# Swapping residues in a nanobody against a DUF6907 protein

The target is a DUF6907 domain-containing protein from Nocardioides, possibly just one domain of it.

Target sequence: MGSRHGQHDPAHAPTWLTAPCPPWCTRSHREQDHPEDRRHQDDGTVVPVVLGRVEPGRLGYLAQAGEVVVQRIRDLPPGAPTWLVIAESERARTPLVLSEESAARLRSALPEPT

Starting nanobody, numbered sequentially along the chain: EVQLVESGGGLVQAGGFLRLSCELRGSTISGYALAWFRQAPGKEREFVAGMDSKEYYAEFVKGRFTISRDNAKSTVYLQMSSLKPEDTAIYFCARGRIFIPTAHLLIADYWGRGTQVTVSS

The two are predicted to dock like this:
Amino acid sequence: MGSRHGQHDPAHAPTWLTAPCPPWCTRSHREQDHPEDRRHQDDGTVVPVVLGRVEPGRLGYLAQAGEVVVQRIRDLPPGAPTWLVIAESERARTPLVLSEESAARLRSALPEPT
Amino acid sequence: EVQLVESGGGLVQAGGFLRLSCELRGSTISGYALAWFRQAPGKEREFVAGMDSKEYYAEFVKGRFTISRDNAKSTVYLQMSSLKPEDTAIYFCARGRIFIPTAHLLIADYWGRGTQVTVSS
């Protein structure tokens, strides 16, 4: 059976879910969920990229195909910020976790391609 | 200090079953994603199954394995059935705050040492 998509049936919403589930949330929300599991997130978006690598003993960058994944997370309390998790899928590196506001600033800072 | 301890591995004949357990010592499992990975000799470690609010499975094991958890015991399980020789590997459990299902990517902060599963023909 395939995965469920992110809309939740309001007639079966748990009592602890007092604000509407965001339309991008794909988590199952159940009455028995432990408070620490009560959060919103999507399944993530895969972005194909070309990564520039620097190798010892070689000048310049080597192009390498890769993937970056982007996921939205929001904690449950009303007014909680939405976080964007940005991670490279093939290297075990600490992800960059930005607020939506900071992600918007980052997007605005990217120069237009020449 | 957090420690993940796998158990339940062993030698089993093809078509058989095993139940792997991973006890998280020094930690609750609420708030974390939990996953099983495996690594056969000479191969890269690969995702087998994971869970947060939902269960996720690699294509090669879907339908044969079931991941589950017991929050009170701080334990995650992998019920394995219809085992095949190609399932022979060391199985590791891991936890992390961040799991991205579309990539089967767990940003793990702790790993277990692994438990050997050997499936004979």

All structures and effects on binding here are computed by a structure prediction model, not measured.

## D52E and T102R

What do longer side chains do at two polar contacts? The binder's D52, in CDR2, forms a salt bridge with target R27 and a hydrogen bond with Q41. Its T102, in CDR3, hydrogen-bonds to the backbone of target D43 and G44.

Predicted affinity falls sharply, and the model cannot place the binder with confidence. Either swap might overcrowd a close fit. The starting sequence remains the working design, which changes only when a trial improves on it.

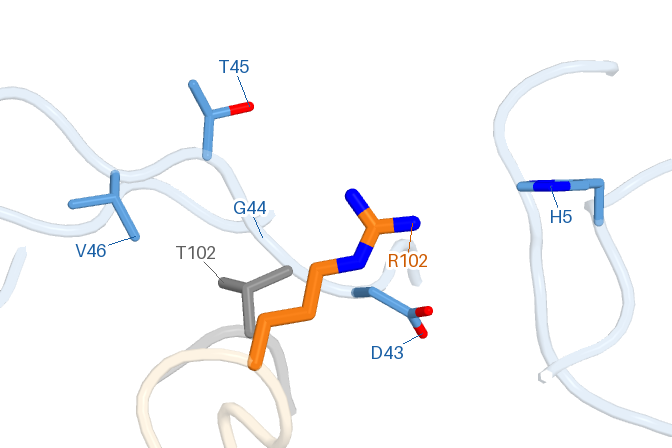
T102R laid onto the earlier pose near target D43 and G44, with the old side chain gray, the new one orange and target residues blue. The close-ups each come from a single predicted structure, whose polar contacts are dashed; only those that persist from model to model count as bonds in the text.

## S30A and S53D

How do alanine and aspartate compare with two serines? In CDR1, S30 rests against target H34. In CDR2, S53 lies along target R27 and S28, hydrogen-bonding to S28 and R30.

This is a better predicted binder, and it becomes the working design. Both positions keep their contacts. T102 now touches target T45 but loses hydrogen bonds to D43 and G44, and D52 lets go of Q41. A negative charge may suit the nearby arginines, though D53 forms no salt bridge and neither swap is tested alone.

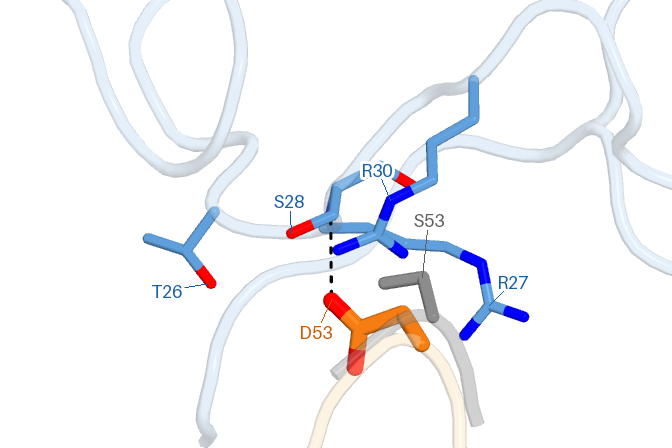
S53D beside target T26, R27, S28 and R30.

## A30W

What happens when position 30 grows much larger? The binder's A30 touches only H34, in a target loop.

Predicted affinity rises, and W30 joins the working design. The tryptophan keeps H34 and also reaches E36 in the adjoining helix. Its broad ring probably covers surface that a methyl group leaves exposed.

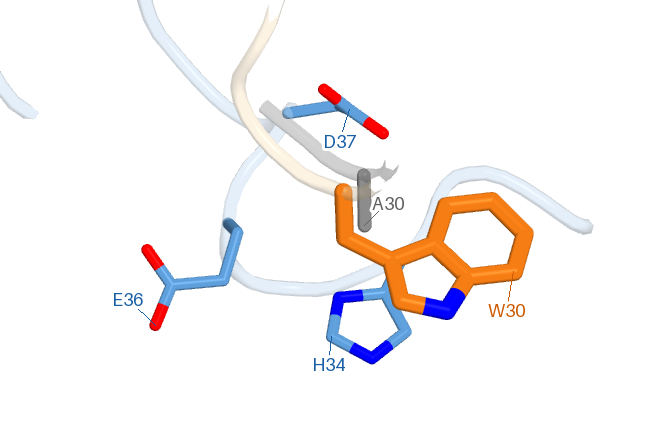
A30W with target H34, E36 and D37.

## I100F

How does an aromatic ring compare with a branched side chain? I100, in CDR3, sits against V69 and Q71 on a target strand.

The variant is less likely to bind, by the model. F100 adds target V85 and A87, and T102 regains its hydrogen bonds to D43 and G44, so the contacts don't explain the decline. Shape may matter more here than reach.

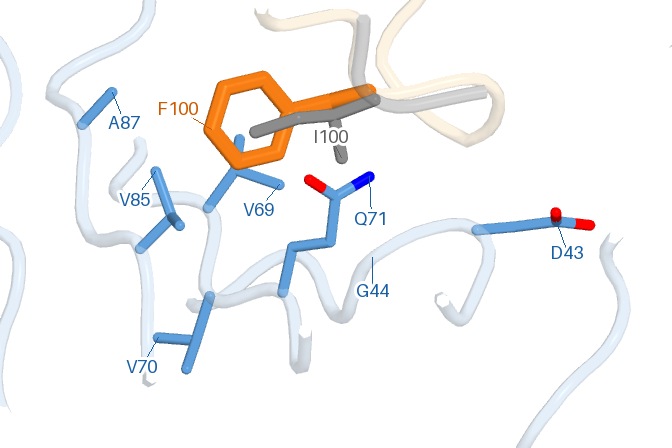
I100F among target V69, Q71, V85 and A87.

## D53E and I100L

What do two conservative swaps change? The binder's D53 lies against target R27 and S28 and bonds through its backbone to R30, while I100 touches V69 and Q71.

The result is a much poorer predicted binder. E53 gains a salt bridge to target R27 but loses the R30 bond, and L100 reaches V85. Binder K54 and Y56 pick up target D43, while D52 trades R39 for Q41, I98 leaves V85 and P101 leaves D43. The rearrangement apparently costs more than the new bonds return.

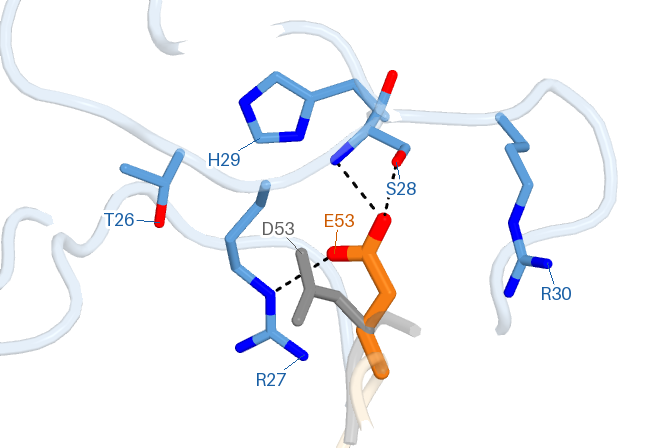
D53E next to target R27, S28 and R30.

## F99P

How does proline behave at position 99? F99, in CDR3, hydrogen-bonds to target Q71 through its backbone.

Predicted affinity drops steeply, with no reliable pose. Proline has no backbone NH and restricts how the chain bends, so it may disrupt that bond or the loop's shape. Losing the aromatic ring could also matter.

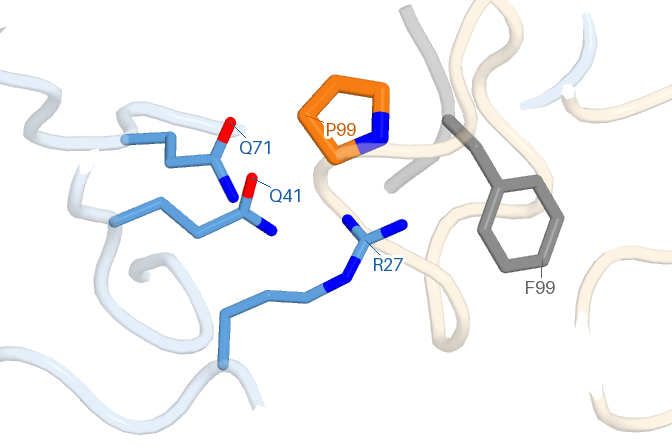
F99P with target R27, Q41 and Q71.

## R97K and F99L

What if the side chains change but charge and hydrophobicity stay? In CDR3, R97 forms a salt bridge with target E36, and F99 has its backbone bond to Q71.

The pair makes a poorer predicted binder. K97 only grazes target E36 and R39, while L99 keeps the backbone bond. The missing bridge could be responsible, as could the loss of a ring that may support the loop.

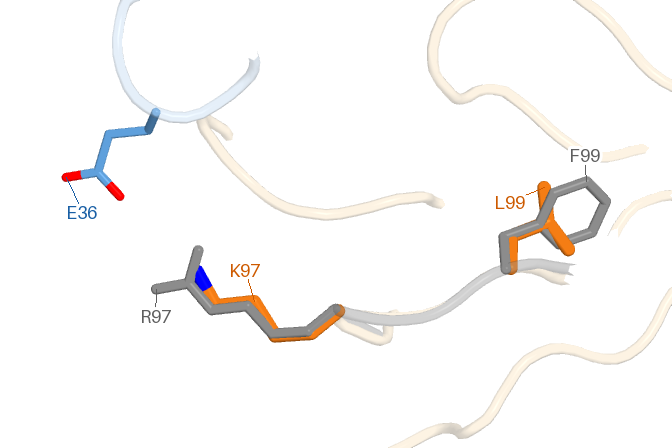
F99L and R97K, shown with target E36.

## G31S and F99D

How do polar side chains fare where the backbone makes the contact? G31, in CDR1, hydrogen-bonds to target D37, as F99 does to Q71.

By the model, binding becomes far less likely, and no pose is convincing. Serine may restrict a backbone that needs glycine's freedom, or aspartate may be a poor substitute for a hydrophobic ring.

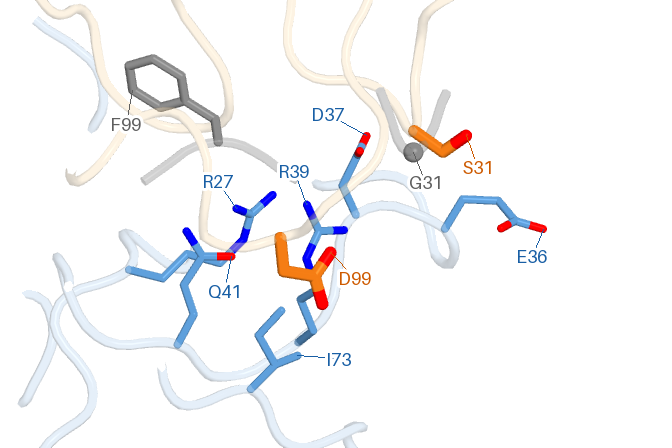
G31S and F99D laid onto the earlier pose, near target R27, E36, D37 and R39.

## W30S and I100Y

What comes of removing a ring from CDR1 and adding one to CDR3? W30 covers target H34 and E36, and I100 meets V69 and Q71.

Predicted affinity falls a long way, and the binder's placement is uncertain. Serine presumably gives up tryptophan's coverage. But the starting design has S30 and a defined interface, so the bulky tyrosine probably contributes too.

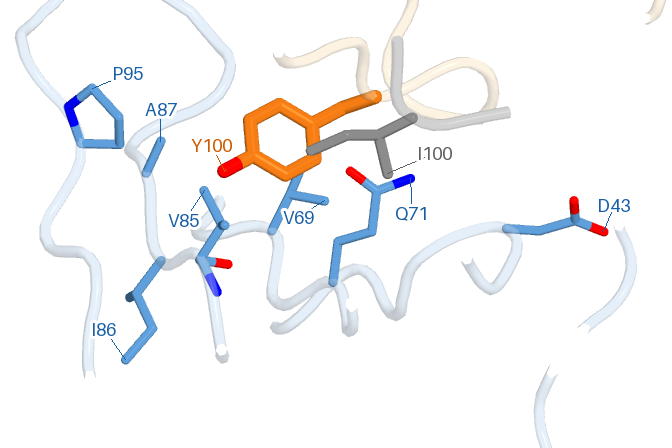
I100Y near target V69, Q71, V85 and A87.

## G31N and P101L

What follows from replacing a glycine and a proline? The binder's G31 bonds through its backbone to target D37, and P101, in CDR3, leans on target D43.

This variant is a far poorer predicted binder. N31 keeps the D37 bond and touches E36, but W30 loses E36. L101 adds a backbone bond to D43. Asparagine may be displacing the tryptophan, and leucine may loosen CDR3.

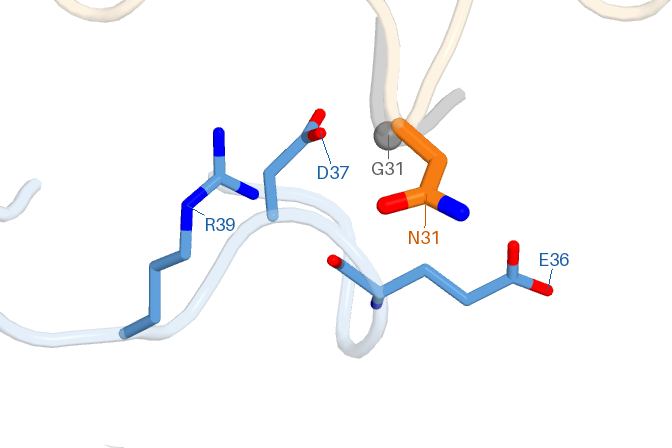
G31N beside target E36, D37 and R39.

## Y32H and L105G

How much do two lighter contacts matter? Y32, in CDR1, just brushes target D37, and L105, in CDR3, rests on target S89.

Predicted affinity falls. H32 brushes D37 much as before, whereas G105 has no lasting contact with the target. Lost leucine packing or a floppier loop is a plausible cause, though the histidine cannot be ruled out.

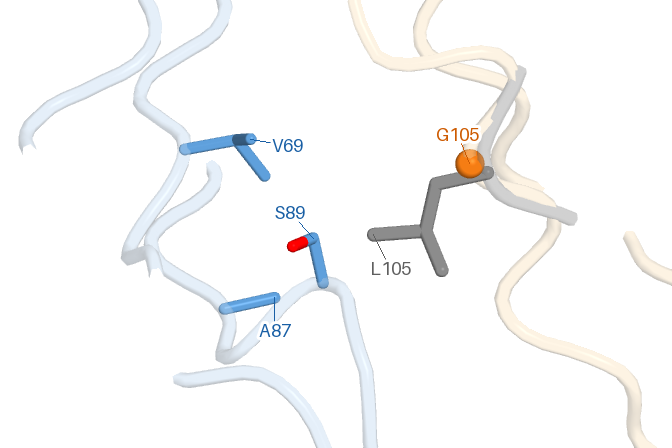
L105G with target V69, A87 and S89.

## I100S

What does a small polar residue do at position 100? The binder's isoleucine lies against target V69 and Q71.

The model finds this variant much less likely to bind. S100 hydrogen-bonds to the backbone of target D43 instead, and the pose shifts, breaking the links from binder D52 to R39, D53 to R30 and T102 to D43. Isoleucine's hydrophobic fit seems to hold the wider interface in position.

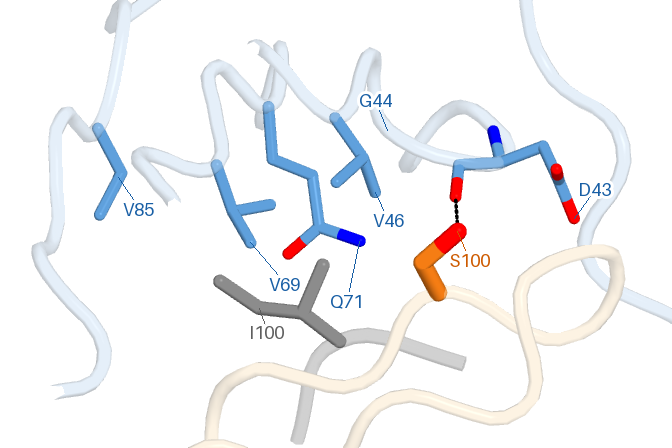
I100S among target D43, G44, V69 and Q71.

## I100K and T102V

What if CDR3 gains a charge and loses a hydroxyl? I100 contacts target V69 and Q71, while T102 lies over D43 and G44, bonded backbone to backbone with D43.

Predicted affinity plunges, and no trustworthy pose emerges. Valine is close to threonine in shape, so a charged lysine against the target's valines is the likelier cause, though it isn't isolated.

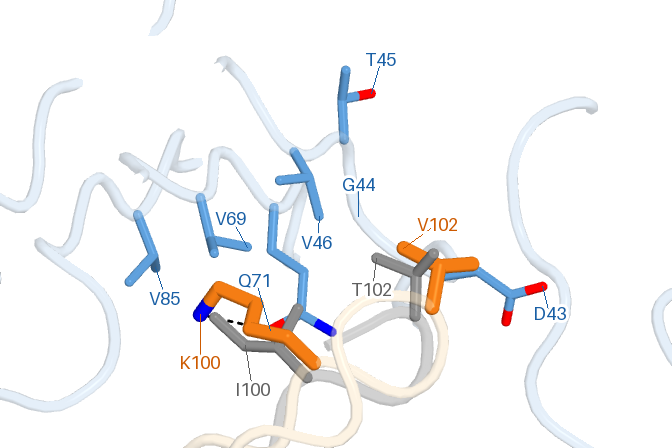
I100K and T102V near target D43, G44, V69 and Q71.

## R97H and T102A

What do shorter side chains do at 97 and 102? The binder's R97 pairs with target E36, and T102 sits against D43 and G44.

Predicted affinity is about unchanged, and the working design stays as it is. H97 loses the salt bridge and only skims target R39. A102 keeps the backbone bond to D43 and still touches G44. Unless the swaps offset each other, neither the bridge nor the hydroxyl is essential, which casts more suspicion on F99L in the earlier pair.

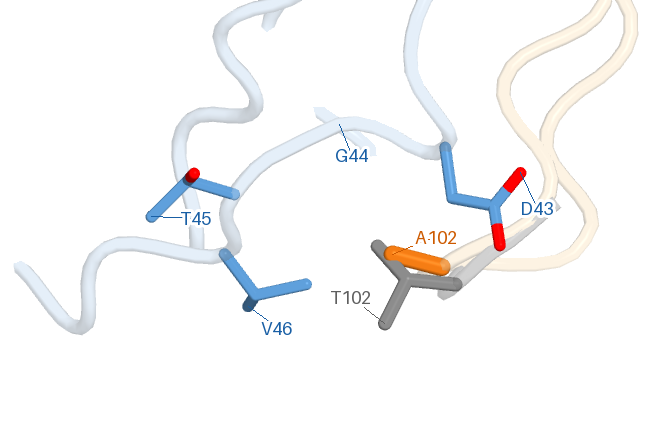
T102A beside target D43, G44, T45 and V46.

## G31M and Y32S

What happens when bulk moves one place along CDR1? G31 has its backbone bond to target D37, which Y32 touches only faintly.

Binding is far less likely, by the model. M31 loses that bond and contacts target E36, which W30 again gives up, while S32 stays marginal. As with G31N, a side chain at 31 seems to compete with the tryptophan, although removing the tyrosine may also hurt.

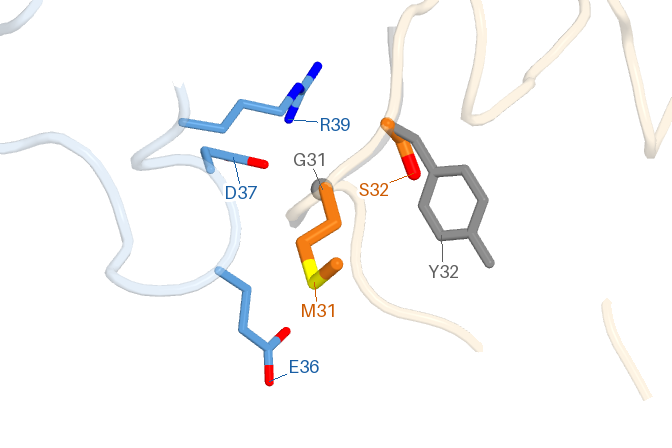
G31M and Y32S with target E36, D37 and R39.

## I100H and I107V

How do histidine and valine compare with two CDR3 isoleucines? I100 meets target V69 and Q71, and I107 rests against target P95.

The outcome is a much poorer predicted binder with no dependable pose. Valine merely trims a carbon, while histidine puts a polar ring on a largely hydrophobic patch, so position 100 is the stronger suspect.

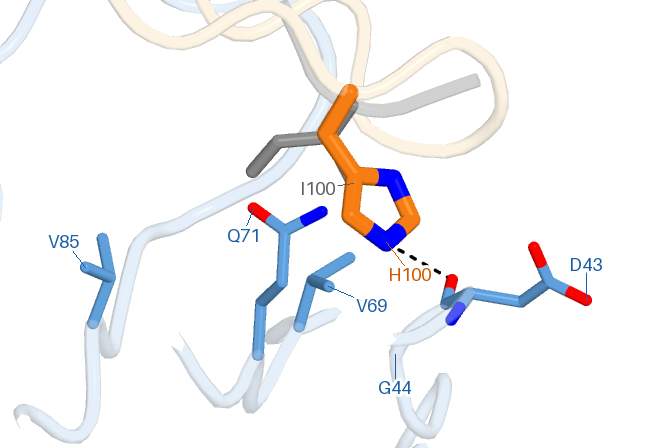
I100H near target V69, Q71 and V85.

## F99D and I107L

How does aspartate at 99 fare with a different partner swap? The binder's F99 bonds to target Q71 through its backbone, and I107 touches P95.

Predicted affinity falls heavily, and the model settles on no clear pose. Both variants carrying F99D end this way, which points toward the aspartate without clearing I107L.

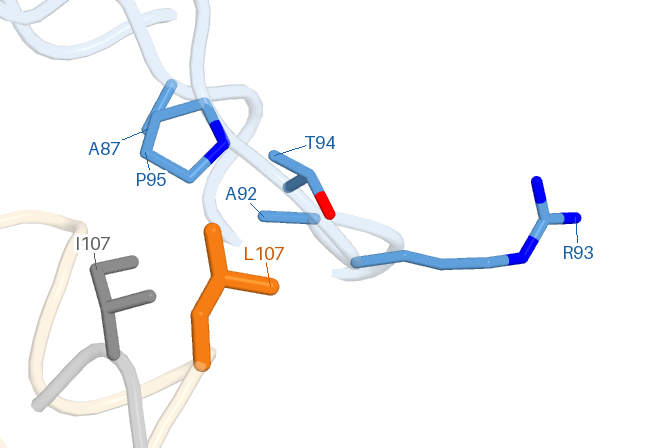
I107L laid onto the earlier pose near target A92, R93, T94 and P95.

## I100V and P101A

What does trimming two CDR3 neighbors do? I100 sits on target V69 and Q71, and P101 on D43.

This design is less likely to bind, by the model. V100 and A101 keep those partners, A101 adds a backbone bond to D43, and D52 and T102 recover hydrogen bonds. The contacts don't account for the decline, but looser packing or the loss of proline's stiffness might.

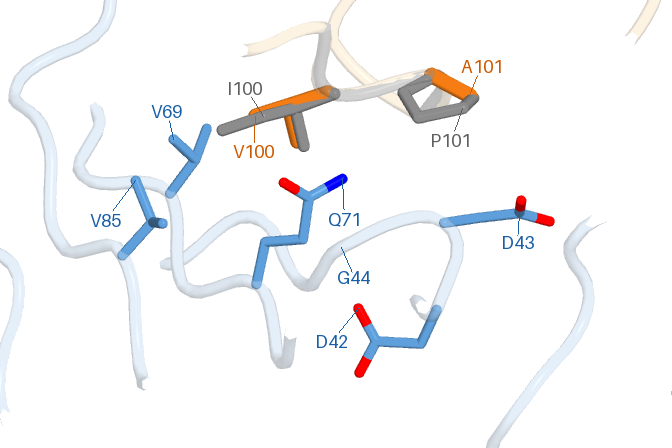
I100V and P101A with target D43, V69 and Q71.

## I98W and A103R

What do larger residues do at 98 and 103? In CDR3, I98 touches target V85 and A103 touches target V69, both on strands.

Predicted affinity rises, and both swaps enter the working design. W98 spreads across target V85, P95 and V97, a hydrophobic surface that should suit its ring. R103 lies along V46 and V69 and forms a salt bridge with E67. Either swap, or both, could explain the gain.

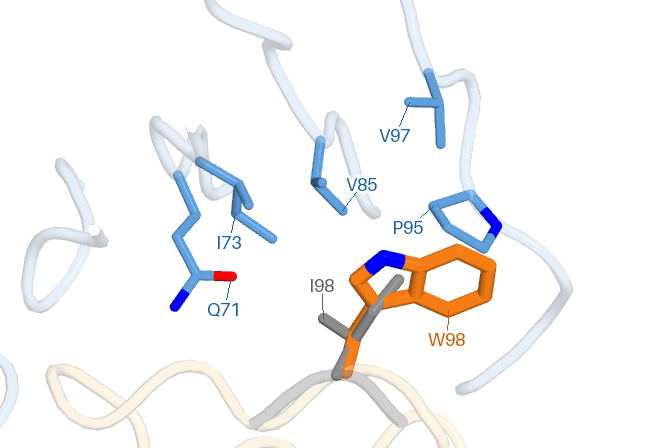
I98W among target V85, P95 and V97.

## The resulting design

The best design differs from the start by S30W, S53D, I98W and A103R. It is a far better predicted binder, with a confidently modelled interface.

Final sequence: EVQLVESGGGLVQAGGFLRLSCELRGSTIWGYALAWFRQAPGKEREFVAGMDDKEYYAEFVKGRFTISRDNAKSTVYLQMSSLKPEDTAIYFCARGRWFIPTRHLLIADYWGRGTQVTVSS

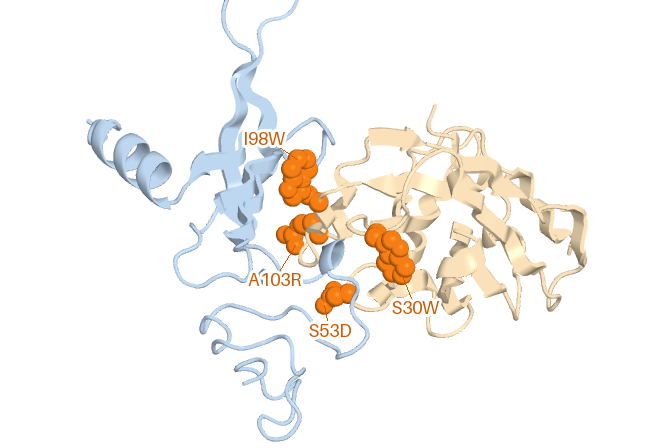
The final complex, with the target pale blue, the binder pale orange and the changed side chains as orange spheres.

## What this target wants

In CDR1, the predictions favor tryptophan at 30, covering target H34 and E36, beside a glycine at 31 whose backbone reaches D37. In CDR2 they favor short acidic residues, with D52 pairing with target R27 and R39, and D53 lying along R27 and S28. Glutamate at either position appears only in much poorer pairs.

In CDR3, they favor isoleucine at 100 against target V69 and Q71, since every variant replacing it scores lower. F99 and P101 are worth keeping, as are hydrophobic residues at 105 and 107, facing target S89 and P95. Position 102 appears to need mainly a small residue with a backbone bond to D43. W98 and R103 are favored together, covering the target's valines and pairing with E67.

The predictions argue against side chains at 31, proline or aspartate at 99, and polar or aromatic residues at 100. Extra hydrogen bonds are a poor guide on their own: T102 regains its bonds to D43 and G44 in several variants whose predicted affinity falls.